# Side-chain changes in a nanobody against an ACB domain-containing protein

The binder covered a largely helical surface, with adjoining loops, on an ACB domain-containing protein from Bangiophyceae. Lysines lay among aromatic and aliphatic side chains on this face, which the binder, a 116-residue nanobody, met mainly through its three CDR loops.

Target sequence: MSLEQTFNKAAEEVKKLSSASNEDKLELYGYFKQAKEGDCSTQKPGGLFNQKEKAKWNAWNSKKGTSKEDAQRKYIEKVDQLCGTQFLQNVS

Starting nanobody: QVQLQESGGGLVQPGGSLRLSCAASGDVRSIDSVGWYRQSPGKQRELVATISDMFGAEHVYSVKGRFTISRENAKNAWYLQMNSLKPEDTGVYYCHAEVFLEHESWGQGTQVTVSS

This is the structural model for those sequences.
């Protein structure tokens, strides 16, 4: 399978997890956004009581400089680690 | 997949109250965040409140103390209790769900009109 096809399958597989830590969810989200959209292009969310959106933004922005392809690989690797899968080995 | 359906909108006088409901179906076990957004005519959709496993309930400043987002543990349903309504609260209110913060679903929207 292509890298992109594998990335999409990994994204579907992660939904089957019964639980994941907040840190793991944010790491997955950061690589997901970096893979889909590249470097963070939005401003950090302002205001009080906006912790979820601020955390999501920080997770994405912290991946700045990672190519879309490398972000896809890092995402797949993290899914394999959490789910016990071997998607990364299937990339041709 | 997750499907969302809003209800509970309507016409209400300033100072009145409404309770919006969002019912979810499909792969509902994987939802980890639900939010309410609103869109006034000619404006972009804006966040009103969220409830998530990570941070609990969060409300934007303009509605804090007046609106309360909540979750029904025995049902796949979320609510927005809206008190002390003002004309500027008028708009279409949308339910929004996230799965692992990455995958999102939107409802069709329910109209709220606050008018004297």
């Amino acid at each position: 399978m292509s890298l992109e096809q594998t990335f999409n399958k990994a994204a579907e597989e992660v939904k089957k997890l019964s639980s994941a830590s907040n840190e793991d969810k944010l790491e997955l989200y950061g690589y997901f956004k970096q893979a889909k959209e590249g470097d963070c292009s939005t401003q950090k969310p302002g205001g009080l009581f906006n912790q979820k959106e601020k955390a999501k933004w920080n997770a994405w922005n912290s991946k700045k400089g990672t190519s879309k392809e490398d972000a896809q690989r890092k995402y797949i690797e993290k899914v394999d680690q959490l789910c016990g899968t071997q998607f990364l080995q299937n990339v041709s | 997949q997750v499907q969302l359906q809003e209800s509970g909108g309507g016409l209400v006088q300033p100072g009145g109250s409404l309770r919006l409901s969002c019912a979810a179906s499909g792969d509902v076990r994987s939802i980890d965040s639900v939010g309410w957004y609103r869109q006034s005519p000619g404006k972009q959709r804006e966040l009103v409140a969220t409830i998530s496993d990570m941070f609990g309930a969060e409300h934007v400043y303009s509605v804090k103390g007046r609106f309360t987002i909540s979750r029904e543990n025995a049902k796949n349903a979320w609510y927005l209790q809206m008190n002390s309504l003002k004309p500027e609260d008028t708009g279409v209110y949308y339910c929004h769900a996230e799965v692992f913060l990455e995958h999102e679903s939107w409802g069709q929207g329910t109209q709220v009109t606050v008018s004297s």

Residues are numbered sequentially along each chain, without an antibody numbering scheme. Nothing was measured experimentally: all structures and binding effects are computational predictions. Each round altered the running best, initially the starting nanobody, and was compared with it.

## Round 1: F100D/H103S

F100D/H103S left the binder's predicted hold on the target far looser. In CDR3, Phe100 had rested against target Val14, Leu17, Ala20, Lys25 and Leu28, and His103 against target Lys15 and Phe32. The variant could not be placed reliably, but a carboxylate would plausibly suit the mostly nonpolar site of Phe100 poorly.

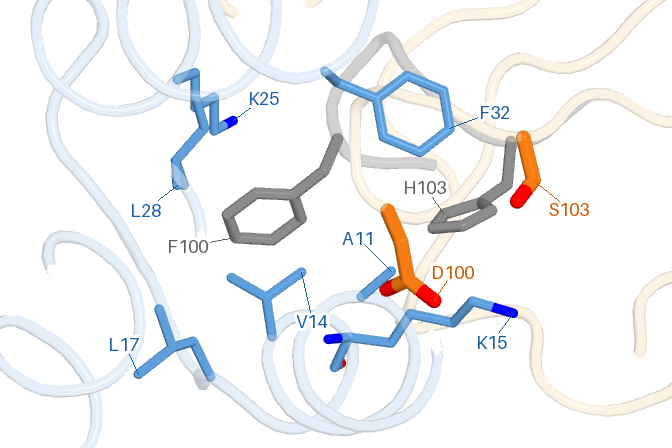
F100D/H103S laid onto the earlier pose near target Val14, Lys15, Leu17 and Phe32, with old side chains gray, new ones orange and target residues blue. Each close-up shows one of several predicted models, with close polar atoms joined by dashes; only those that persist from model to model count as bonds in the text.

## Round 2: S52R/L101I

The S52R/L101I change was predicted to hurt binding severely. Binder Ser52 in CDR2 had grazed target Lys52, while binder Leu101 lay against target Lys25, Leu26, Tyr29 and Lys56. No dependable pose emerged. Arginine may have repelled the lysine, or isoleucine's branching may have spoiled the fit.

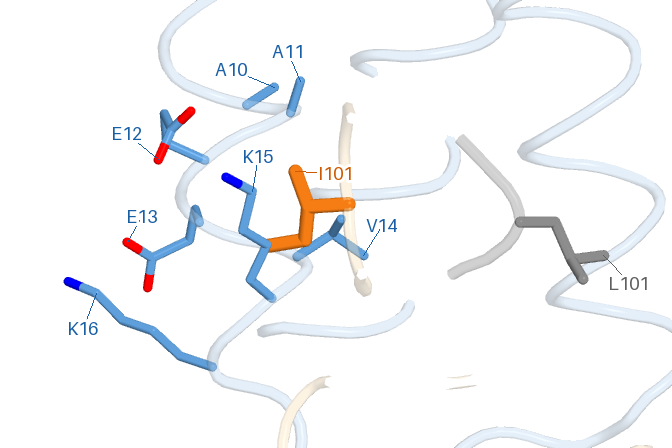
L101I laid onto the earlier pose, with target Ala10 through Lys16.

## Round 3: F55V/E102L

Predicted binding under F55V/E102L was improved, and this variant became the running best. In CDR2, Val55 kept the contacts with target Gln51 and Lys52 but lost Ala55. In CDR3, Leu102 gave up the glutamate's hydrogen bond to target Tyr75, retained Tyr29 and Phe32, and reached Lys33. Leucine probably suited these aromatic neighbours better than a charge did, although neither change was tested alone.

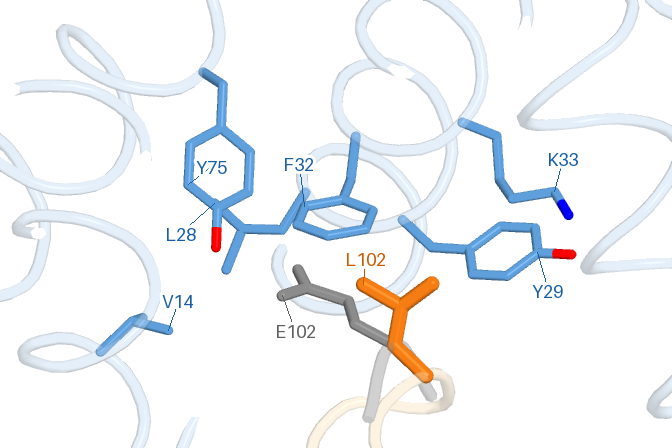
E102L with target Tyr29, Phe32, Lys33 and Tyr75.

## Round 4: V99M/H103K

Under V99M/H103K, computed binding was far worse. Binder Val99 and His103 had both touched target Lys15, and the histidine also met Phe32. The variant's position was uncertain, so repulsion between the new lysine and target Lys15 remained a conjecture.

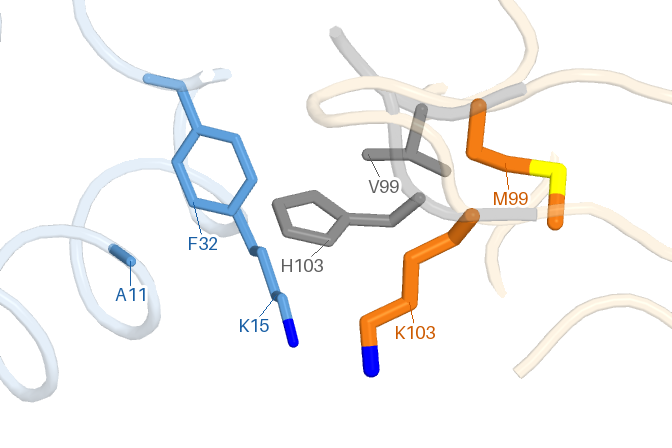
V99M/H103K with target Ala11, Lys15 and Phe32.

## Round 5: E98D/F100Y

With E98D/F100Y engineered into the binder, the target was predicted to find it a far looser partner. Glu98 in CDR3 had formed salt bridges with target Lys52 and Lys56. Aspartate shortened that reach, while tyrosine brought a hydroxyl to the nonpolar site of binder Phe100. Without a trustworthy pose, neither effect could be confirmed.

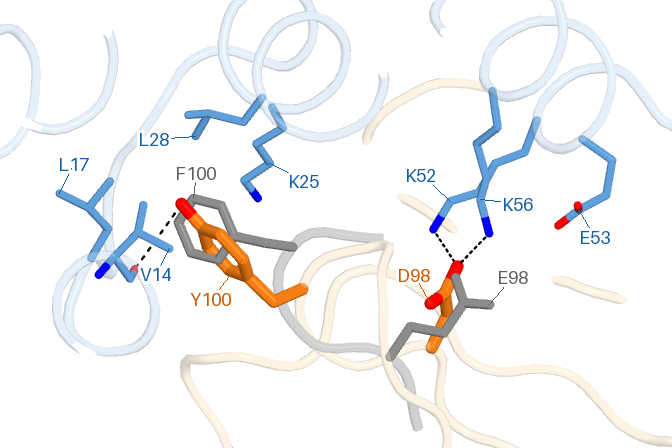
E98D/F100Y with target Val14, Leu17, Leu28, Lys52 and Lys56.

## Round 6: D53Q/M54N

D53Q/M54N greatly loosened the modelled hold on the target. In CDR2, Gln53 only brushed target Asn22 and Lys25, whereas aspartate had formed a salt bridge with that lysine. Binder Asn54 kept target Asn22 but lost the methionine's contacts with Leu26 and Lys52. Losing both a charge pair and nonpolar contact apparently outweighed new contacts with target Ser18 and Phe49.

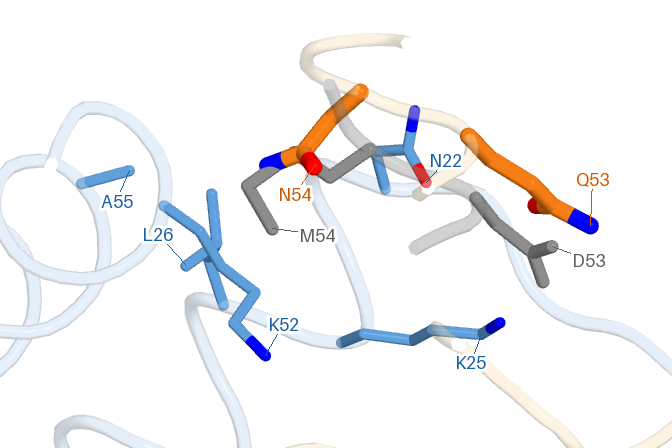
D53Q/M54N with target Asn22, Lys25, Leu26 and Lys52.

## Round 7: V55F/L102P

The V55F/L102P change hurt predicted binding. Binder Phe55 regained target Ala55, but Pro102 kept only target Phe32, losing Tyr29 and Lys33. Neighbouring Leu101 also lost target Leu26 and its backbone hydrogen bond to target Lys56, suggesting that proline distorted CDR3.

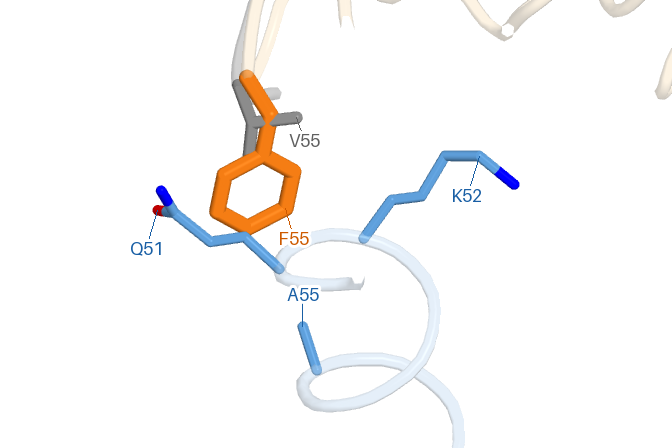
V55F with target Gln51, Lys52 and Ala55.

## Round 8: T50D/M54L

Binding under T50D/M54L was predicted to be improved, and both CDR2 changes joined F55V/E102L in the running best. Thr50 had made no persistent contact in the preceding design, whereas Asp50 formed a salt bridge with target Lys52. Binder Leu54 retained target Asn22 and Leu26 while releasing Lys52, and binder Asp53 gained a backbone hydrogen bond to target Asn22. The added charge pair offered a plausible explanation, though leucine may have contributed.

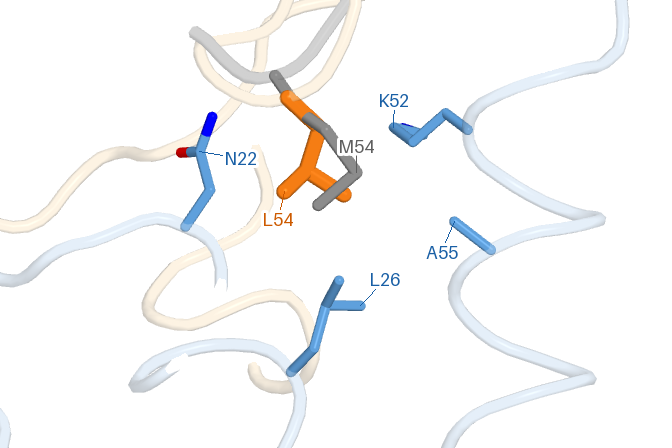
M54L with target Asn22, Leu26, Lys52 and Ala55.

## Round 9: D32A/L101G

Under D32A/L101G, modelled binding was much worse. Alanine removed the salt bridge between Asp32 in CDR1 and target Lys25. Binder Gly101 merely skimmed target Phe32, abandoning the leucine's contacts with Lys25, Leu26, Tyr29 and Lys56. Either loss could have been costly.

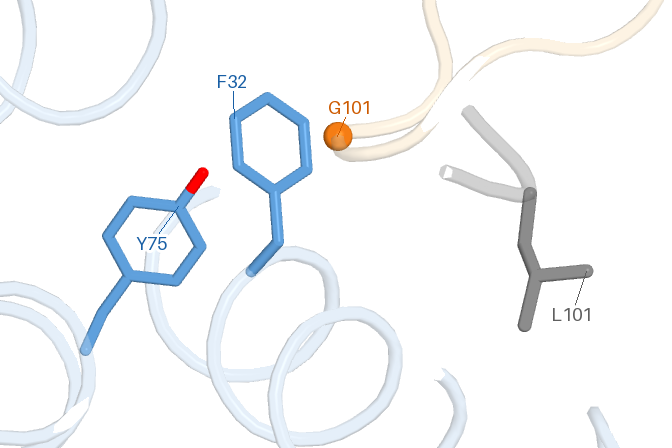
L101G with target Phe32 and Tyr75, the old binder laid onto the new pose.

## Round 10: L54I/L101P

Given L54I/L101P, the target was expected to find the binder a much looser partner. Binder Ile54 kept target Asn22 and Leu26 and added Lys52, but binder Pro101 touched only target Phe32. The leucine's contacts and the backbone hydrogen bond to target Lys56 disappeared, making proline the likelier cause.

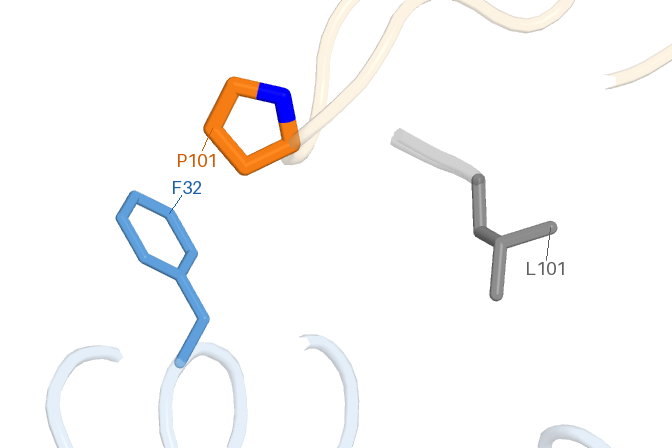
L101P with target Phe32, the old binder laid onto the new pose.

## Round 11: D53E/E98D

D53E/E98D left the computed hold far looser than that of the running best. Binder Glu53 kept the backbone hydrogen bond to target Asn22 but lost the salt bridge to Lys25, while binder Asp98 still paired with target Lys52 and Lys56. Side-chain length at position 53 therefore seemed to matter even with charge conserved.

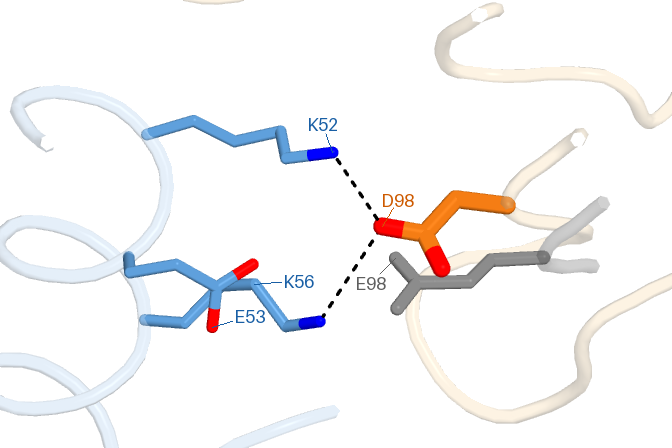
E98D with target Lys52, Glu53 and Lys56.

## Round 12: L102P/H103R

The L102P/H103R change was predicted to hurt binding. Binder Pro102 again lost target Tyr29 and Lys33. Binder Arg103 gained a salt bridge with target Glu12 but sat near the like charge of Lys15. The new pair evidently did not offset the accompanying costs.

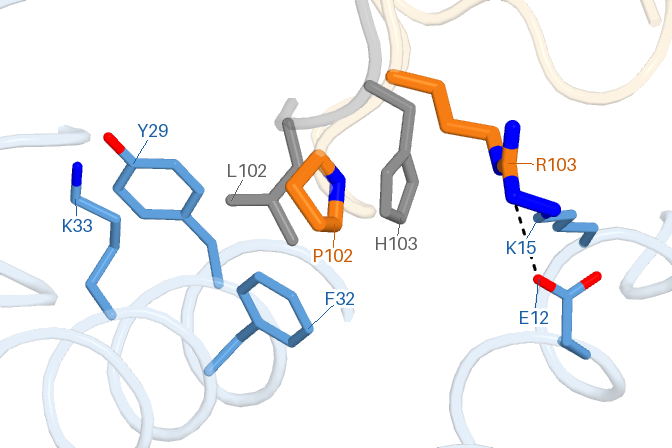
L102P/H103R with target Glu12, Lys15, Tyr29, Phe32 and Lys33.

## Round 13: D53N/E98D

Modelled binding under D53N/E98D was severely impaired. Binder Asn53 retained the backbone hydrogen bond to target Asn22 but, being neutral, formed no salt bridge with Lys25. Binder Asp98 paired with target Lys56 alone. Together with round 11, this suggested that position 53 needed both the charge and the length of aspartate.

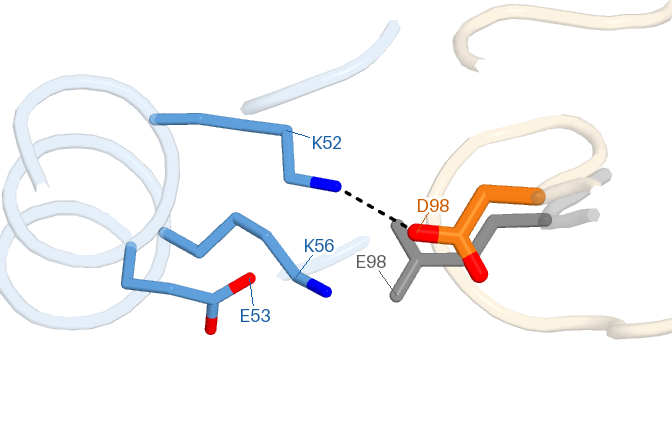
E98D with target Lys52, Glu53 and Lys56.

## Round 14: D32N/E98N

Under D32N/E98N, predicted binding was far worse. Binder Asn32 still lay against target Lys25, and binder Asn98 made marginal contact with target Lys52, but the salt bridges at both positions were gone. Polar amides appeared to be poor substitutes for acids beside these lysines.

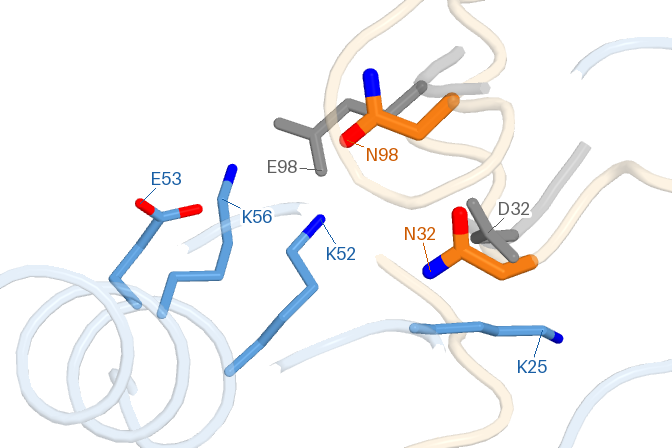
D32N/E98N with target Lys25, Lys52 and Lys56.

## Round 15: E98W/F100E

With E98W/F100E, the target was predicted to find the binder a far looser partner, and no credible arrangement was obtained. A bulky ring replaced the acid facing target Lys52 and Lys56, while an acid replaced the ring beside target Val14 and Leu28. Both were probably chemical mismatches.

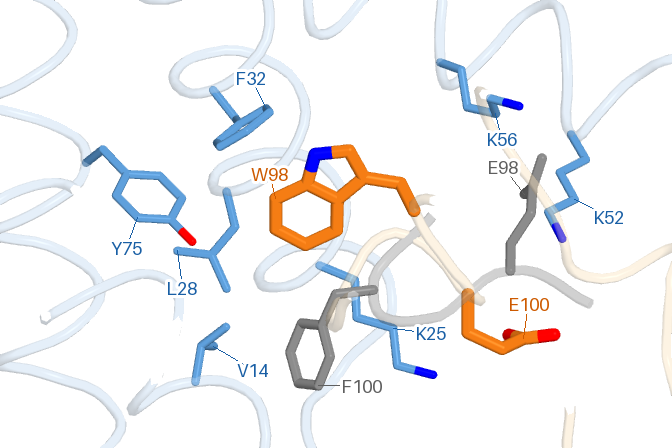
E98W/F100E with target Val14, Leu28, Lys52 and Lys56.

## Round 16: D32P/S33N

D32P/S33N left the expected hold much looser. In CDR1, Asp32 had paired with target Lys25, and Ser33 had hydrogen-bonded to target Lys52. The variant's placement was unresolved, but proline removed the charge and may also have bent the loop.

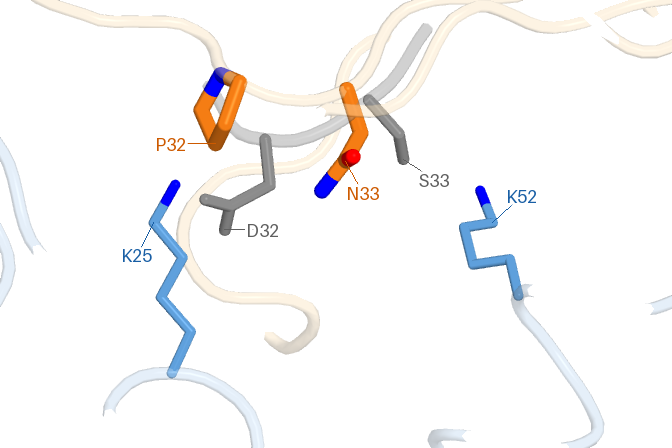
D32P/S33N with target Lys25 and Lys52.

## Round 17: R29N/E98D

The R29N/E98D change was about neutral for predicted binding, and the running best was retained. Asn29 in CDR1, like the arginine, scarcely reached target Ser18. Binder Asp98 kept the salt bridge to target Lys52, lost Lys56 and moved clear of the like-charged Glu53, while binder Glu104 gained a salt bridge to target Lys15. Aspartate at 98 was thus tolerable here, suggesting that its partner changes drove the losses in rounds 5, 11 and 13.

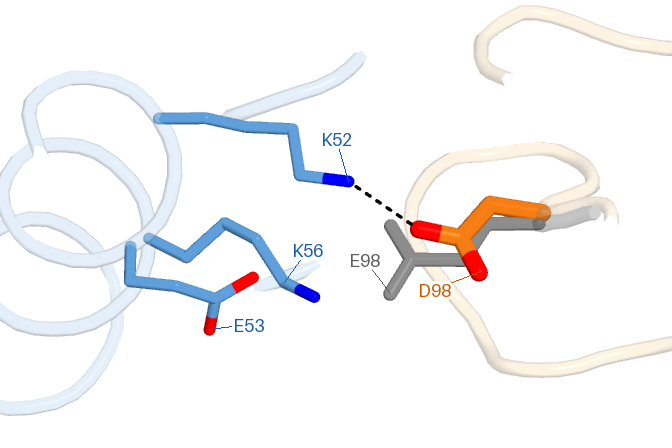
E98D with target Lys52, Glu53 and Lys56.

## Round 18: E98D/F100N

Computed binding under E98D/F100N was greatly impaired. Binder Asp98 kept both salt bridges. Binder Asn100 hydrogen-bonded to target Lys25 and the backbone of Val14 and Leu17, but lost the phenylalanine's contacts with Ala20 and Leu28. Hydrogen bonds apparently could not replace burial of the ring.

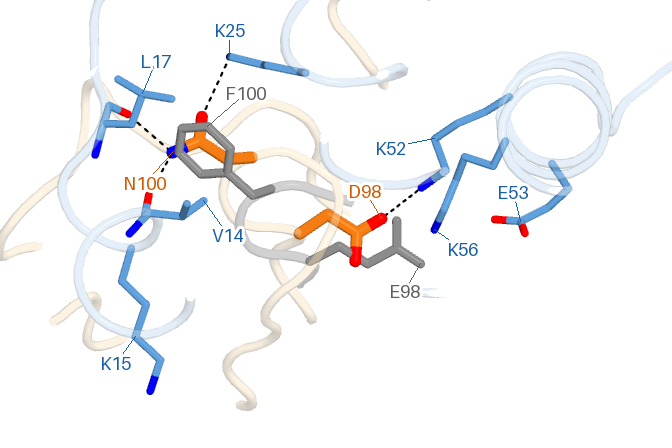
E98D/F100N with target Val14, Leu17, Lys25, Lys52 and Lys56.

## Round 19: E58Y/L101M

Under E58Y/L101M, predicted binding was worse. Binder Met101 reproduced the leucine's contacts. In CDR2, however, Tyr58 touched only target Asn50, losing Phe49, Gln51 and the glutamate's hydrogen bonds to the backbone of target Asn50, Gln51 and Lys52. This lost network was the more probable cause.

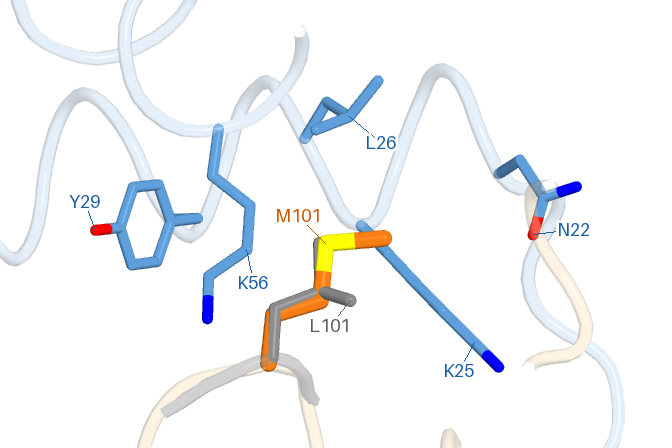
L101M with target Lys25, Leu26, Tyr29 and Lys56.

## The final design and the target's preferences

The best design overall came from round 8 and carried T50D/M54L/F55V/E102L. It was predicted to bind far better than the start, with moderate confidence in the modelled interface.

Final nanobody: QVQLQESGGGLVQPGGSLRLSCAASGDVRSIDSVGWYRQSPGKQRELVADISDLVGAEHVYSVKGRFTISRENAKNAWYLQMNSLKPEDTGVYYCHAEVFLLHESWGQGTQVTVSS

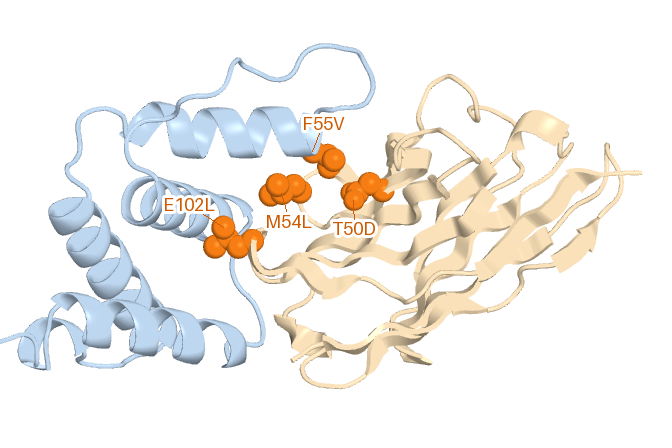
The final complex, with the target pale blue, the binder pale orange and side chains differing from the start as orange spheres.

The predictions favored acids positioned against the target's lysines: binder Asp32 and Asp53 at Lys25, binder Asp50 at Lys52, and binder Glu98 at Lys52 and Lys56. Aspartate appeared tolerable at binder position 98, whereas position 53 seemed to need aspartate specifically. Binder Glu58 was favored as a hydrogen-bond partner for the target backbone from Asn50 to Lys52.

They also favored a nonpolar stretch in CDR3, with Phe100 against target Val14, Leu17 and Leu28, Leu101 against target Leu26 and Tyr29, and Leu102 against target Tyr29 and Phe32. In CDR2, Leu54 and Val55 accompanied the gains. Because changes came in pairs, these individual assignments remained inferences. On that basis, the predictions argued against neutralizing the acids, placing polar groups at binder position 100, putting glycine at 101 or proline at 101 or 102, and bringing positive charges close to the target's lysines.